# Nanobody designs against a Sphingobacterium F5/8 type C domain

A loop tryptophan was the most distinctive residue of this site on the target, an F5/8 type C domain-containing protein from an unclassified Sphingobacterium. The binder was a 118-residue nanobody. All structures and binding effects here were predicted by computation, and none was measured.

Target sequence: MVDFLHSRPIGKFEPNPSRYLILDLGISKDISKLYYLPARWLGYNGVVTKYRILTSIDGKNYKKINEGKWEKNTNLKILDSLSVKARYVKFEILESIDEAIISEIGVGN

Starting nanobody: QVQLQESGGGLVQAGGSLRLSCAASAADFSLYNMGWYRQAPGKERAAAAAAWSDGFTYAADSVKGRFTISRDNAKNTVYLQMNSLKPEDTAVYYCAAVNEEDYDLIYWGQGTQVTVSS

Modelled complex:
């Protein structure tokens, strides 16, 4: 089963330079996949084009497990080569078209 | 089937304000995401603001802080409050409706002209 979180835009003008959201899975789970769906009805507004994934067991100590770039389109983005056991997944938004918008984001096995 | 009718456009001096309205004919209006797009002369149509069915709102960077989208589900109406208008806001403004279960189907209004003079 894939856990999905319907999330909201993350502001560009946060005093803290990091833009991110955190998925709390409730307990530690094996994670092999991450899915990101951009908004599909606002043109390319909100599409995340550069990202970083970090994970944590305790919600305090985070380890980077992946980073990369996505093409500027509204297709479903899938990372399917993850291999980690974690409770918390931090999705950092490094670049986006306009303020980032995440229609769906989830992890799974 | 959704039909959308915009109103409230017109001529306004820079620095002024306008409020656009979009009346929707839809059985389940509260289930739709609603948006305002604009198309300036010689430019592509671009999203300006959006209101999701769950109440979340968005404004494009170019209008953030100046434009506010709101909706009244009892009246099947979405609004765009436009403050501190600039000549570059001159465009035809279109209302749009999208059901989240079918992202590929966008219903459009006919558009209303907004002209901001210096």
């Amino acid at each position: 089963m894939v856990d999905f979180l319907h999330s909201r835009p993350i502001g560009k003008f946060e005093p803290n330079p990091s833009r991110y959201l955190i998925l709390d899975l409730g307990i530690s789970k094996d994670i092999s996949k991450l899915y990101y769906l951009p908004a599909r009805w606002l043109g390319y507004n909100g599409v995340v084009t550069k990202y970083r994934i970090l994970t944590s067991i305790d919600g305090k100590n985070y380890k980077k497990i992946n980073e990369g770039k996505w093409e500027k389109n509204t297709n479903l983005k899938i990372l399917d080569s993850l291999s980690v056991k974690a409770r918390y997944v931090k999705f950092e938004i490094l670049e986006s078209i306009d303020e980032a918008i995440i229609s769906e984001i989830g992890v799974g096995n | 089937q959704v039909q959308l009718q915009e109103s409230g456009g017109g001529l306004v001096q820079a620095g002024g304000s306008l409020r656009l309205s979009c009346a929707a004919s839809a059985a389940d209006f509260s289930l739709y995401n609603m948006g305002w797009y604009r198309q300036a002369p010689g430019k592509e149509r671009a999203a300006a603001a959006a209101a999701w069915s769950d109440g979340f709102t968005y404004a494009a960077d170019s209008v953030k802080g100046r434009f506010t989208i709101s909706r009244d589900n009892a009246k099947n109406t979405v609004y765009l409050q436009m403050n501190s208008l600039k000549p570059e806001d001159t465009a035809v403004y279109y209302c749009a409706a999208v059901n989240e279960e079918d992202y590929d189907l966008i219903y459009w209004g006919q558009g209303t002209q907004v002209t901001v003079s210096s």

Numbering is sequential along each chain and follows no antibody scheme. At the start, the tryptophan, target W41, lay against binder N33, A50, W52, V98 and I106, while binder Y37 hydrogen-bonded to its backbone. Each design was made from and compared with the baseline, the best sequence up to that point.

## Design 1: N33D, E100R, D104S

Binder N33 in CDR1 lay against target W41. In CDR3, E100 grazed target H6 and D104 formed a salt bridge with target R40. The substitutions were predicted to make the binder inferior to the baseline. No reliable pose emerged, so the missing carboxylate at 104 and a new charge beside the indole were only possible causes.

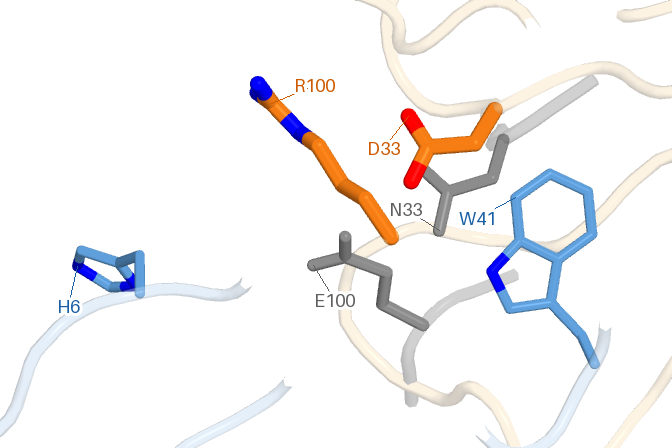
N33D and E100R near target H6 and W41, with old side chains gray, new ones orange and target residues blue. Here and below, any dashes link polar atoms that lie close in one sampled model; the text follows the consensus of the predictions, so the two can differ.

## Design 2: N33Y, D104L

Binder N33, beside target W41, became tyrosine, and D104, paired with target R40, became leucine. The calculation placed this design below the baseline. Its binding geometry was uncertain. Leucine cannot form a salt bridge, and tyrosine may have crowded the indole, but the two effects were not separable.

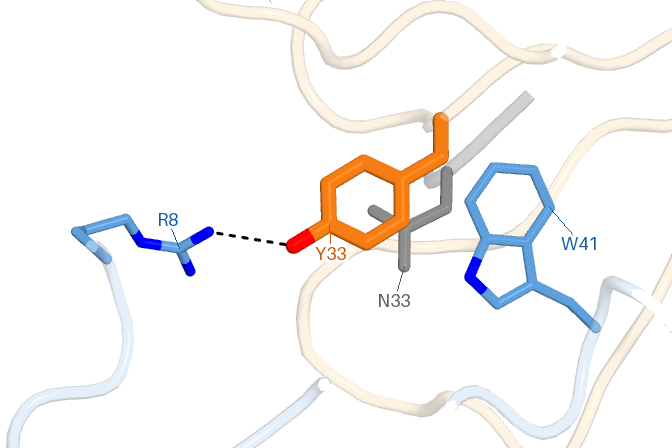
N33Y with target R8 and W41.

## Design 3: N33H, G35V

Both substitutions fell in CDR1, where N33 rested on target W41 and G35 hardly reached it. Their modelled effect was to strengthen binding, and both were carried forward. H33 kept the W41 contact and V35 met target W41 and L42, while binder A50 lost touch with W41. The imidazole and the added side chain probably covered this hydrophobic loop more fully.

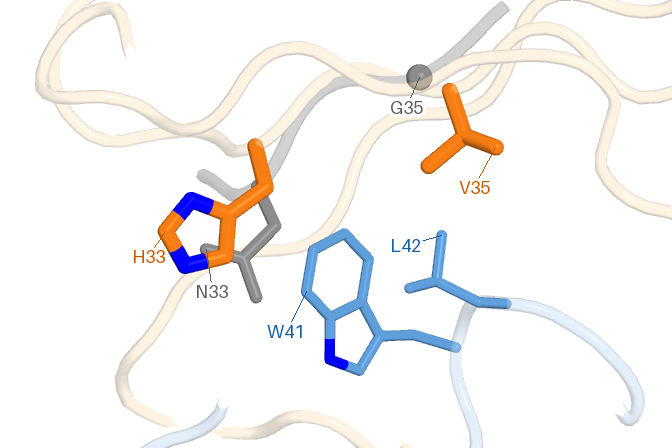
G35V and N33H with target W41 and L42.

## Design 4: V35S, Y103E

Binder V35 contacted target W41 and L42. Y103 in CDR3, originally against target R40, now lay on W41. For this variant the predicted affinity improved, and it became the baseline.

S35 and E103 both touched target W41. Binder A50 gained contacts with target W41 and L42, and binder Y58 with target D98. The smaller serine may have let the loop settle closer, and glutamate may have suited the positive charge of target R40, although no salt bridge appeared between them.

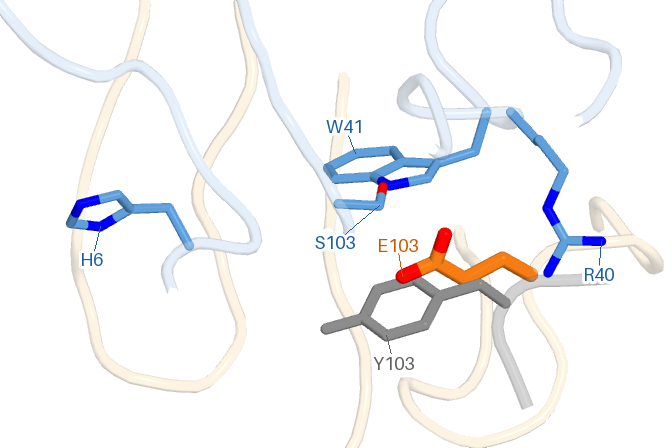
Binder Y103E with target H6, R40, W41 and S103.

## Design 5: D54N, F56W, Y58H

In CDR2, D54 formed a salt bridge with target R8, and F56 rested on target R8 and P9. Y58 hydrogen-bonded to target N45 and D98 and lay against D98 and I101. The computed outcome was a gain over the baseline, and all three substitutions were kept.

N54 had no lasting contact, W56 sat on target P9, and H58 kept the N45 hydrogen bond while fitting against N45, D98 and I101. A broad indole on proline and a more compact ring at 58 may together have outweighed the lost polar interactions.

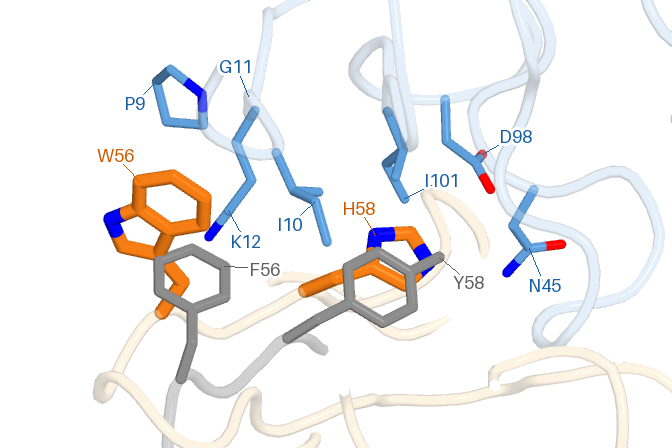
Y58H and F56W with target P9, N45, D98 and I101.

## Design 6: W52L, E103M

Binder W52 in CDR2 spanned target W41, L42 and I101, and binder E103 touched W41. With these substitutions, the nanobody was expected to bind much less strongly than the baseline. It could not be placed with confidence. Leucine was plausibly too small to bridge the hydrophobic patch, though losing the charge at 103 may also have mattered.

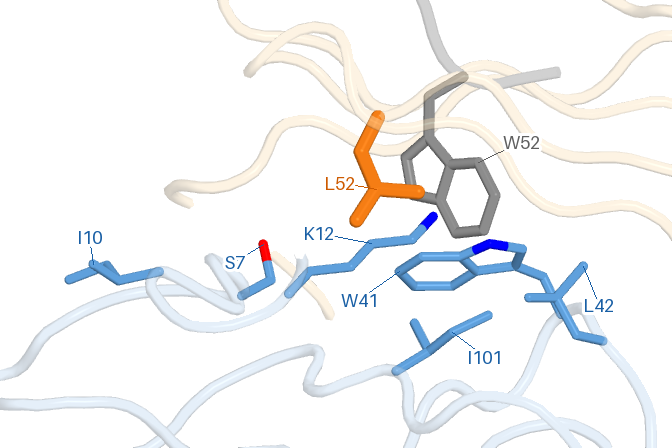
W52L with target W41, L42 and I101.

## Design 7: W56D, V98P

Binder W56 covered target P9, and V98 in CDR3 bordered target W41. The pair of substitutions made a binder predicted to be inferior to the baseline. P98 still met W41, but D56 only brushed target P15, which binder W52 now also contacted. Loss of the ring against P9 was a likely cost, and proline may have strained CDR3.

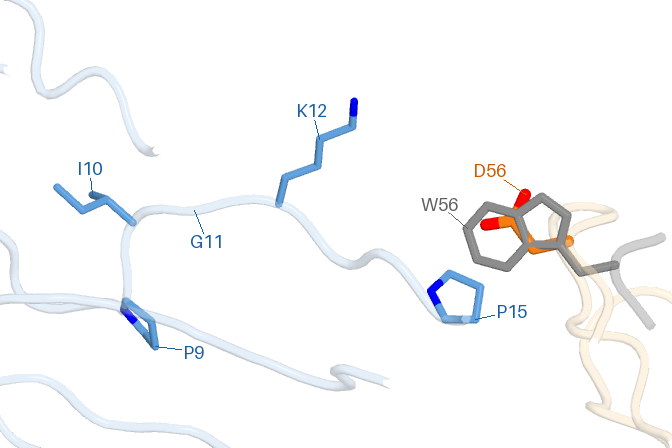
W56D with target P9, K12 and P15.

## Design 8: H33N, W52F, H58Y

Binder H33 touched target W41, W52 reached across target W41, L42 and I101, and H58 sat among target N45, D98 and I101. Modelling put this design far below the baseline.

N33 stayed on W41, and Y58 added a hydrogen bond to D98, but F52 retained only W41. The shorter reach of phenylalanine was a plausible cause, though the two reversions could have contributed.

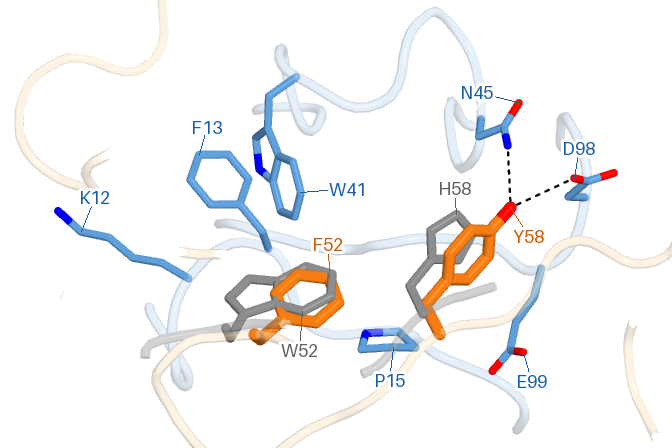
H58Y and W52F with target W41, N45 and D98.

## Design 9: H58Y, D104F

Binder H58 hydrogen-bonded to target N45, and D104 paired with target R40. The predicted effect of replacing both was to weaken binding. Y58 again gained a hydrogen bond to target D98, while F104 scarcely reached R40. The extra bond apparently did not make up for the lost salt bridge.

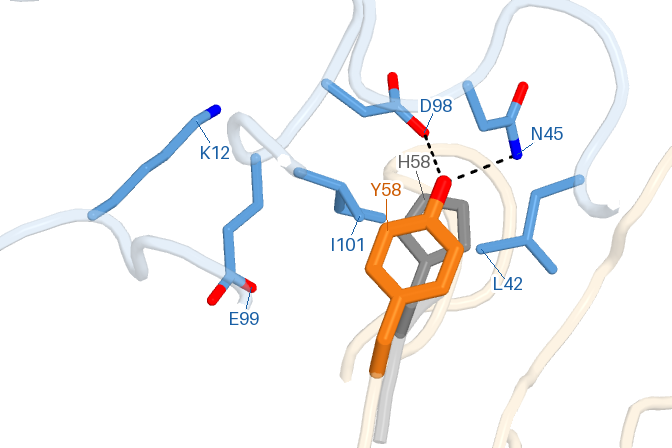
H58Y with target N45, D98 and I101.

## Design 10: W52Y, W56S

Both CDR2 tryptophans were replaced: W52, which lay on target W41, L42 and I101, and W56, which lay on target P9. For this variant the computed affinity declined sharply. No dependable pose was found. The reduced aromatic surface was a reasonable explanation, with each position's share unknown.

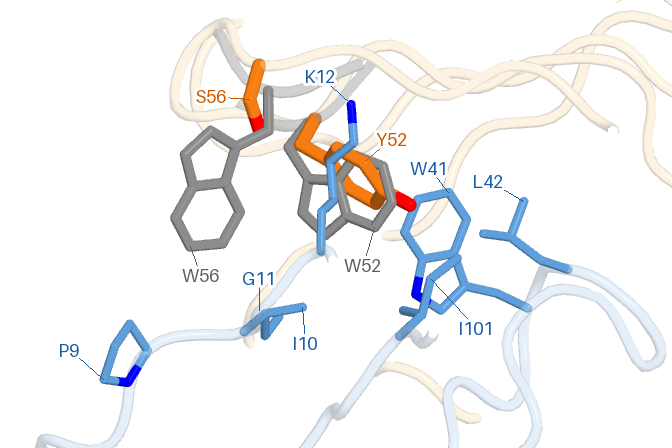
W52Y and W56S overlaid on the baseline pose, with target P9, W41, L42 and I101.

## Design 11: A50Y, W52L

Binder A50 in CDR2 sat against target W41 and L42, and W52 touched these and target I101. Relative to the baseline, the predicted outcome was a large loss. The arrangement of the complex was unresolved. Tyrosine may have taken space needed by the target loop, while leucine offered that loop less surface.

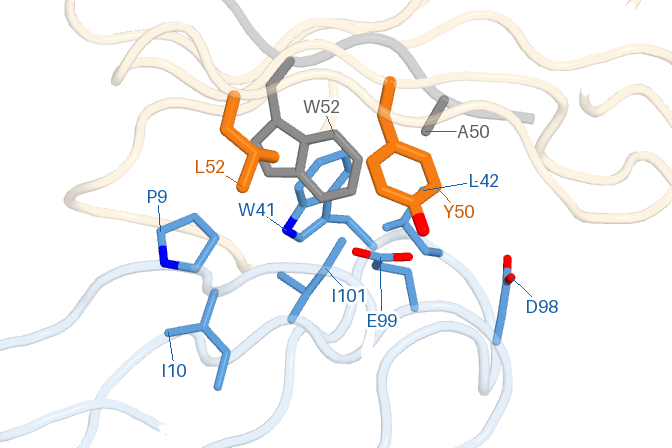
W52L and A50Y with target W41, L42 and I101.

## Design 12: V98R, E103I

Binder V98 and E103 both flanked target W41 from CDR3. So altered, the nanobody was expected to bind far less strongly than the baseline. There was no trustworthy pose to inspect. A long, charged arginine probably fitted poorly where valine had met the indole, and isoleucine removed a possibly useful negative charge.

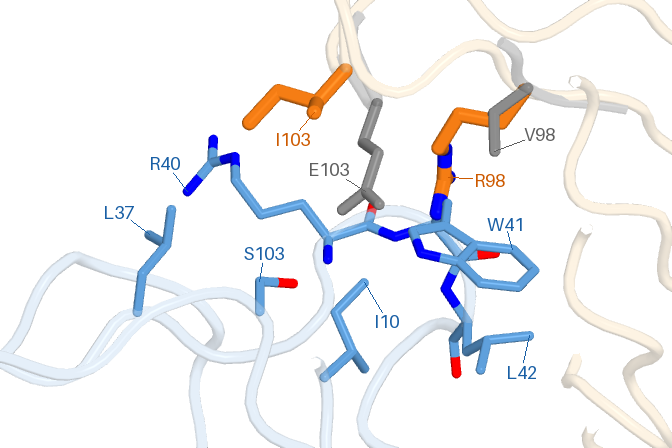
E103I and V98R overlaid on the baseline pose, with target R40, W41 and L42.

## Design 13: W56F, H58Y, D102N

Binder W56 rested on target P9, H58 bonded to target N45, and D102 in CDR3 had no regular partner. In the prediction, these substitutions left the binder inferior to the baseline. Neither F56 nor N102 held a stable contact, while Y58 added its hydrogen bond to target D98. Losing the P9 contact seemed the likeliest cost.

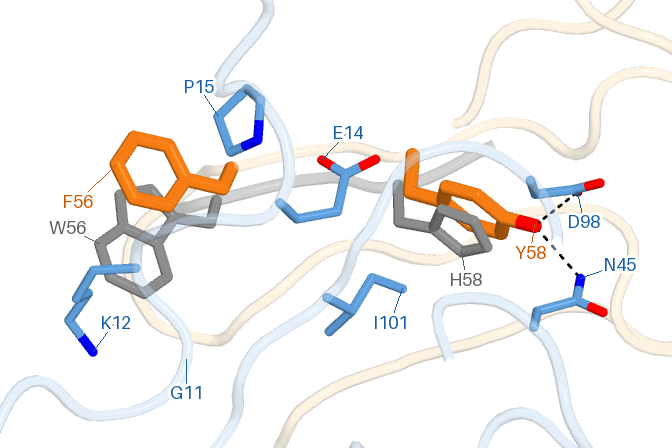
H58Y and W56F with target P15, N45, D98 and I101.

## Design 14: S35P, W56Y

Binder S35 adjoined target W41, and W56 lay over target P9. The calculation ranked the design below the baseline. P35 still touched W41, but binder A50 lost target L42, and Y56 only skimmed target P9 and G11. Looser packing in either region could have been responsible.

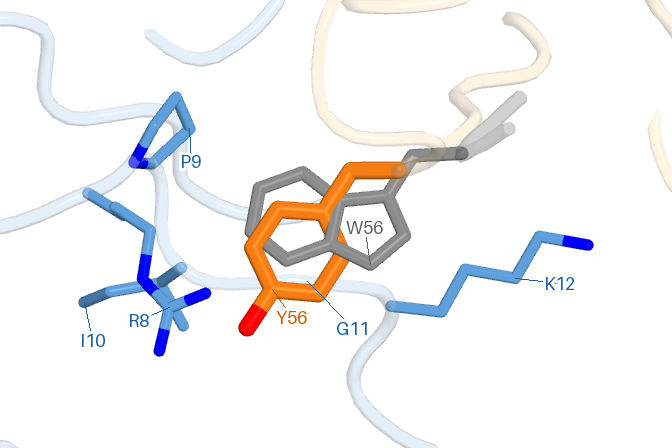
W56Y with target R8, P9 and G11.

## Design 15: T57W, E103S

Binder T57 in CDR2 made no persistent contact, whereas E103 leaned on target W41. The substitutions weakened modelled binding. W57 found no steady partner either, and the new serine hardly reached W41. This suggested a cost to shortening residue 103, although an indirect effect of the bulky W57 remained possible.

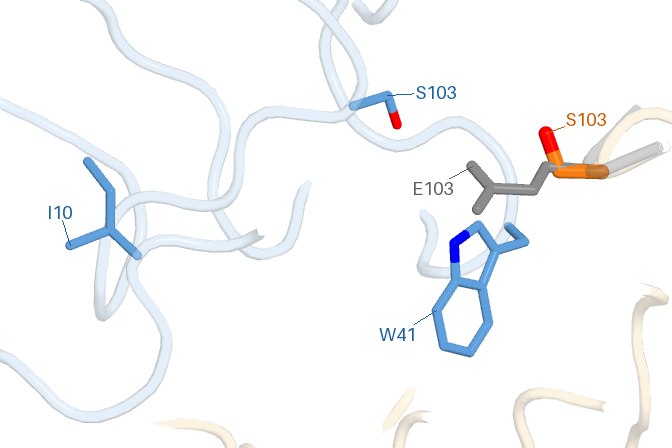
Binder E103S with target I10, W41 and S103.

## Design 16: W56R, E101D, E103Y

Binder W56 contacted target P9, E103 contacted target W41, and E101 in CDR3 had no consistent contact. Predicted affinity for the variant declined. Y103 kept W41 and D101 stayed unengaged, but R56 left P9 and only grazed target A100 and I101. A flexible arginine was probably a poor replacement for the flat indole.

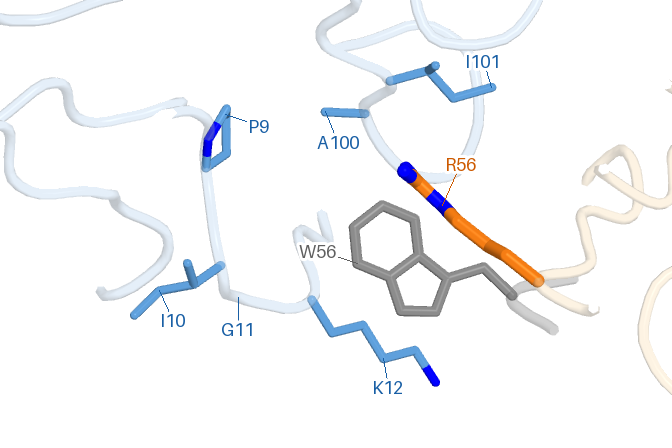
W56R with target P9, A100 and I101.

## Design 17: W52V, E103Y

Binder W52 bridged target W41, L42 and I101, with binder E103 also on W41. Against the baseline, the computed result was a heavy loss. No pose was convincing. Because E103Y had also appeared in the milder loss of design 16, suspicion fell mainly on the small valine at 52.

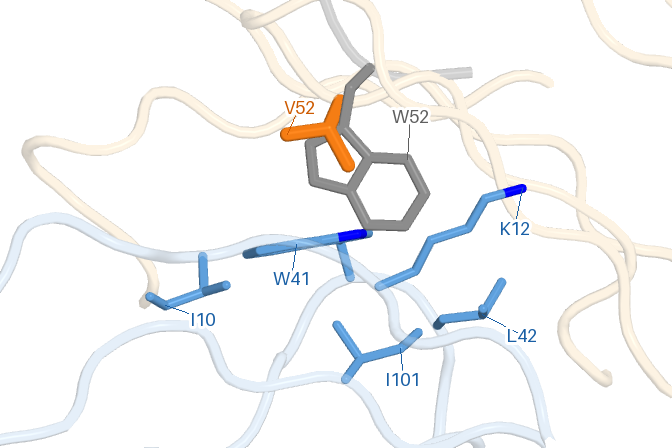
W52V with target W41, L42 and I101.

## Design 18: S35K, A50Y

Two small binder residues were enlarged: S35, next to target W41, and A50, next to target W41 and L42. The resulting nanobody was predicted to bind much less strongly than the baseline. Its position on the target was uncertain. Either side chain could have filled the hollow that received the target loop.

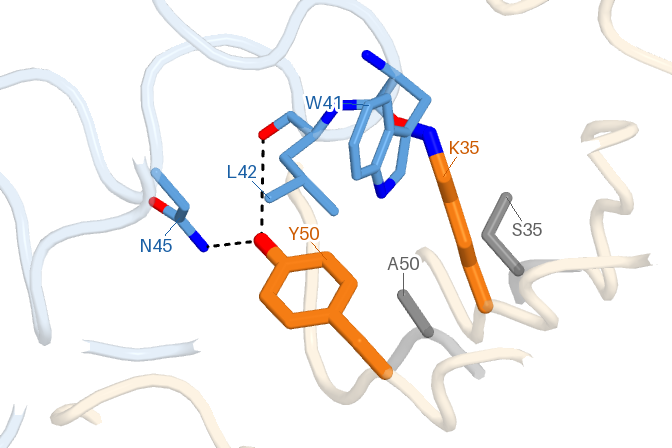
A50Y and S35K with target W41, L42 and N45.

## Design 19: A50W, H58I

Binder A50 met target W41 and L42, while H58 bonded to target N45 and touched target D98 and I101. These substitutions were predicted to make the binder far inferior to the baseline. The model gave no reliable placement. Tryptophan probably obstructed the loop, and isoleucine could not supply a side-chain hydrogen bond.

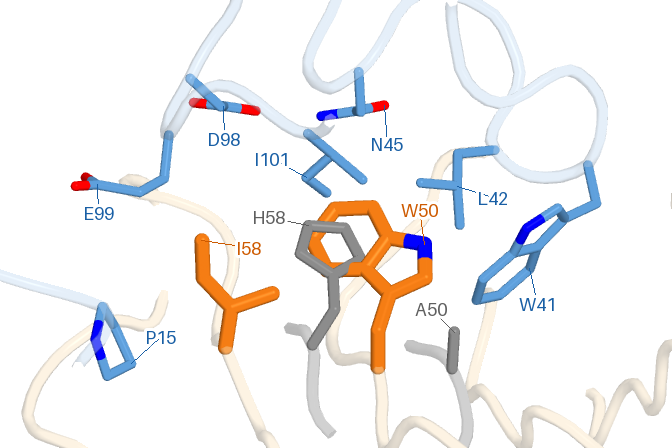
H58I and A50W with target W41, L42, N45, D98 and I101.

## Final sequence and design lessons

Design 5 was the best overall, with predicted binding far better than that of the start. It carried N33H, G35S, D54N, F56W, Y58H and Y103E, and its modelled interface was moderately confident.

Final nanobody: QVQLQESGGGLVQAGGSLRLSCAASAADFSLYHMSWYRQAPGKERAAAAAAWSNGWTHAADSVKGRFTISRDNAKNTVYLQMNSLKPEDTAVYYCAAVNEEDEDLIYWGQGTQVTVSS

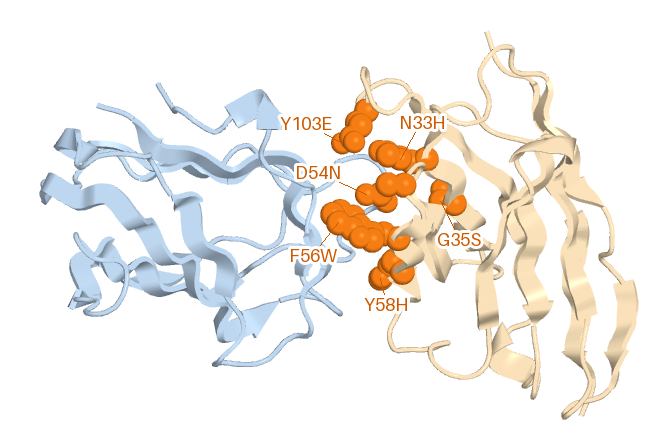
The final complex, with the target pale blue, the binder pale orange and side chains that differ from the start as orange spheres.

Every design changed several residues, so preferences at single positions remained inferences. Above all, the predictions favored a pocket for target W41 and L42, with small residues at binder 35 and 50 and a lining of H33, W52, V98, E103 and I106. Tryptophan at 52 also reached target I101, and every design that replaced it fared far worse, even with another aromatic residue.

Around this pocket, the predictions favored tryptophan at binder 56 against target P9, histidine at 58 bonded to target N45, and aspartate at 104 paired with target R40. The salt bridge from binder 54 to target R8 appeared dispensable. The framework added contacts that were never varied: Y37 with the backbone of target W41 and L42, A47 with target L42 and N45, D61 with target D98, and K64 with target E99.

The predictions disfavored designs with bulky residues at binder 35 or 50, proline at 35 or 98, arginine at 98, smaller side chains at 52 or 56, or no acid at 104. Restoring a hydrogen bond through tyrosine at 58 never rescued a design. The preferred binder left room for the target's tryptophan loop and set broad aromatic surfaces beside it.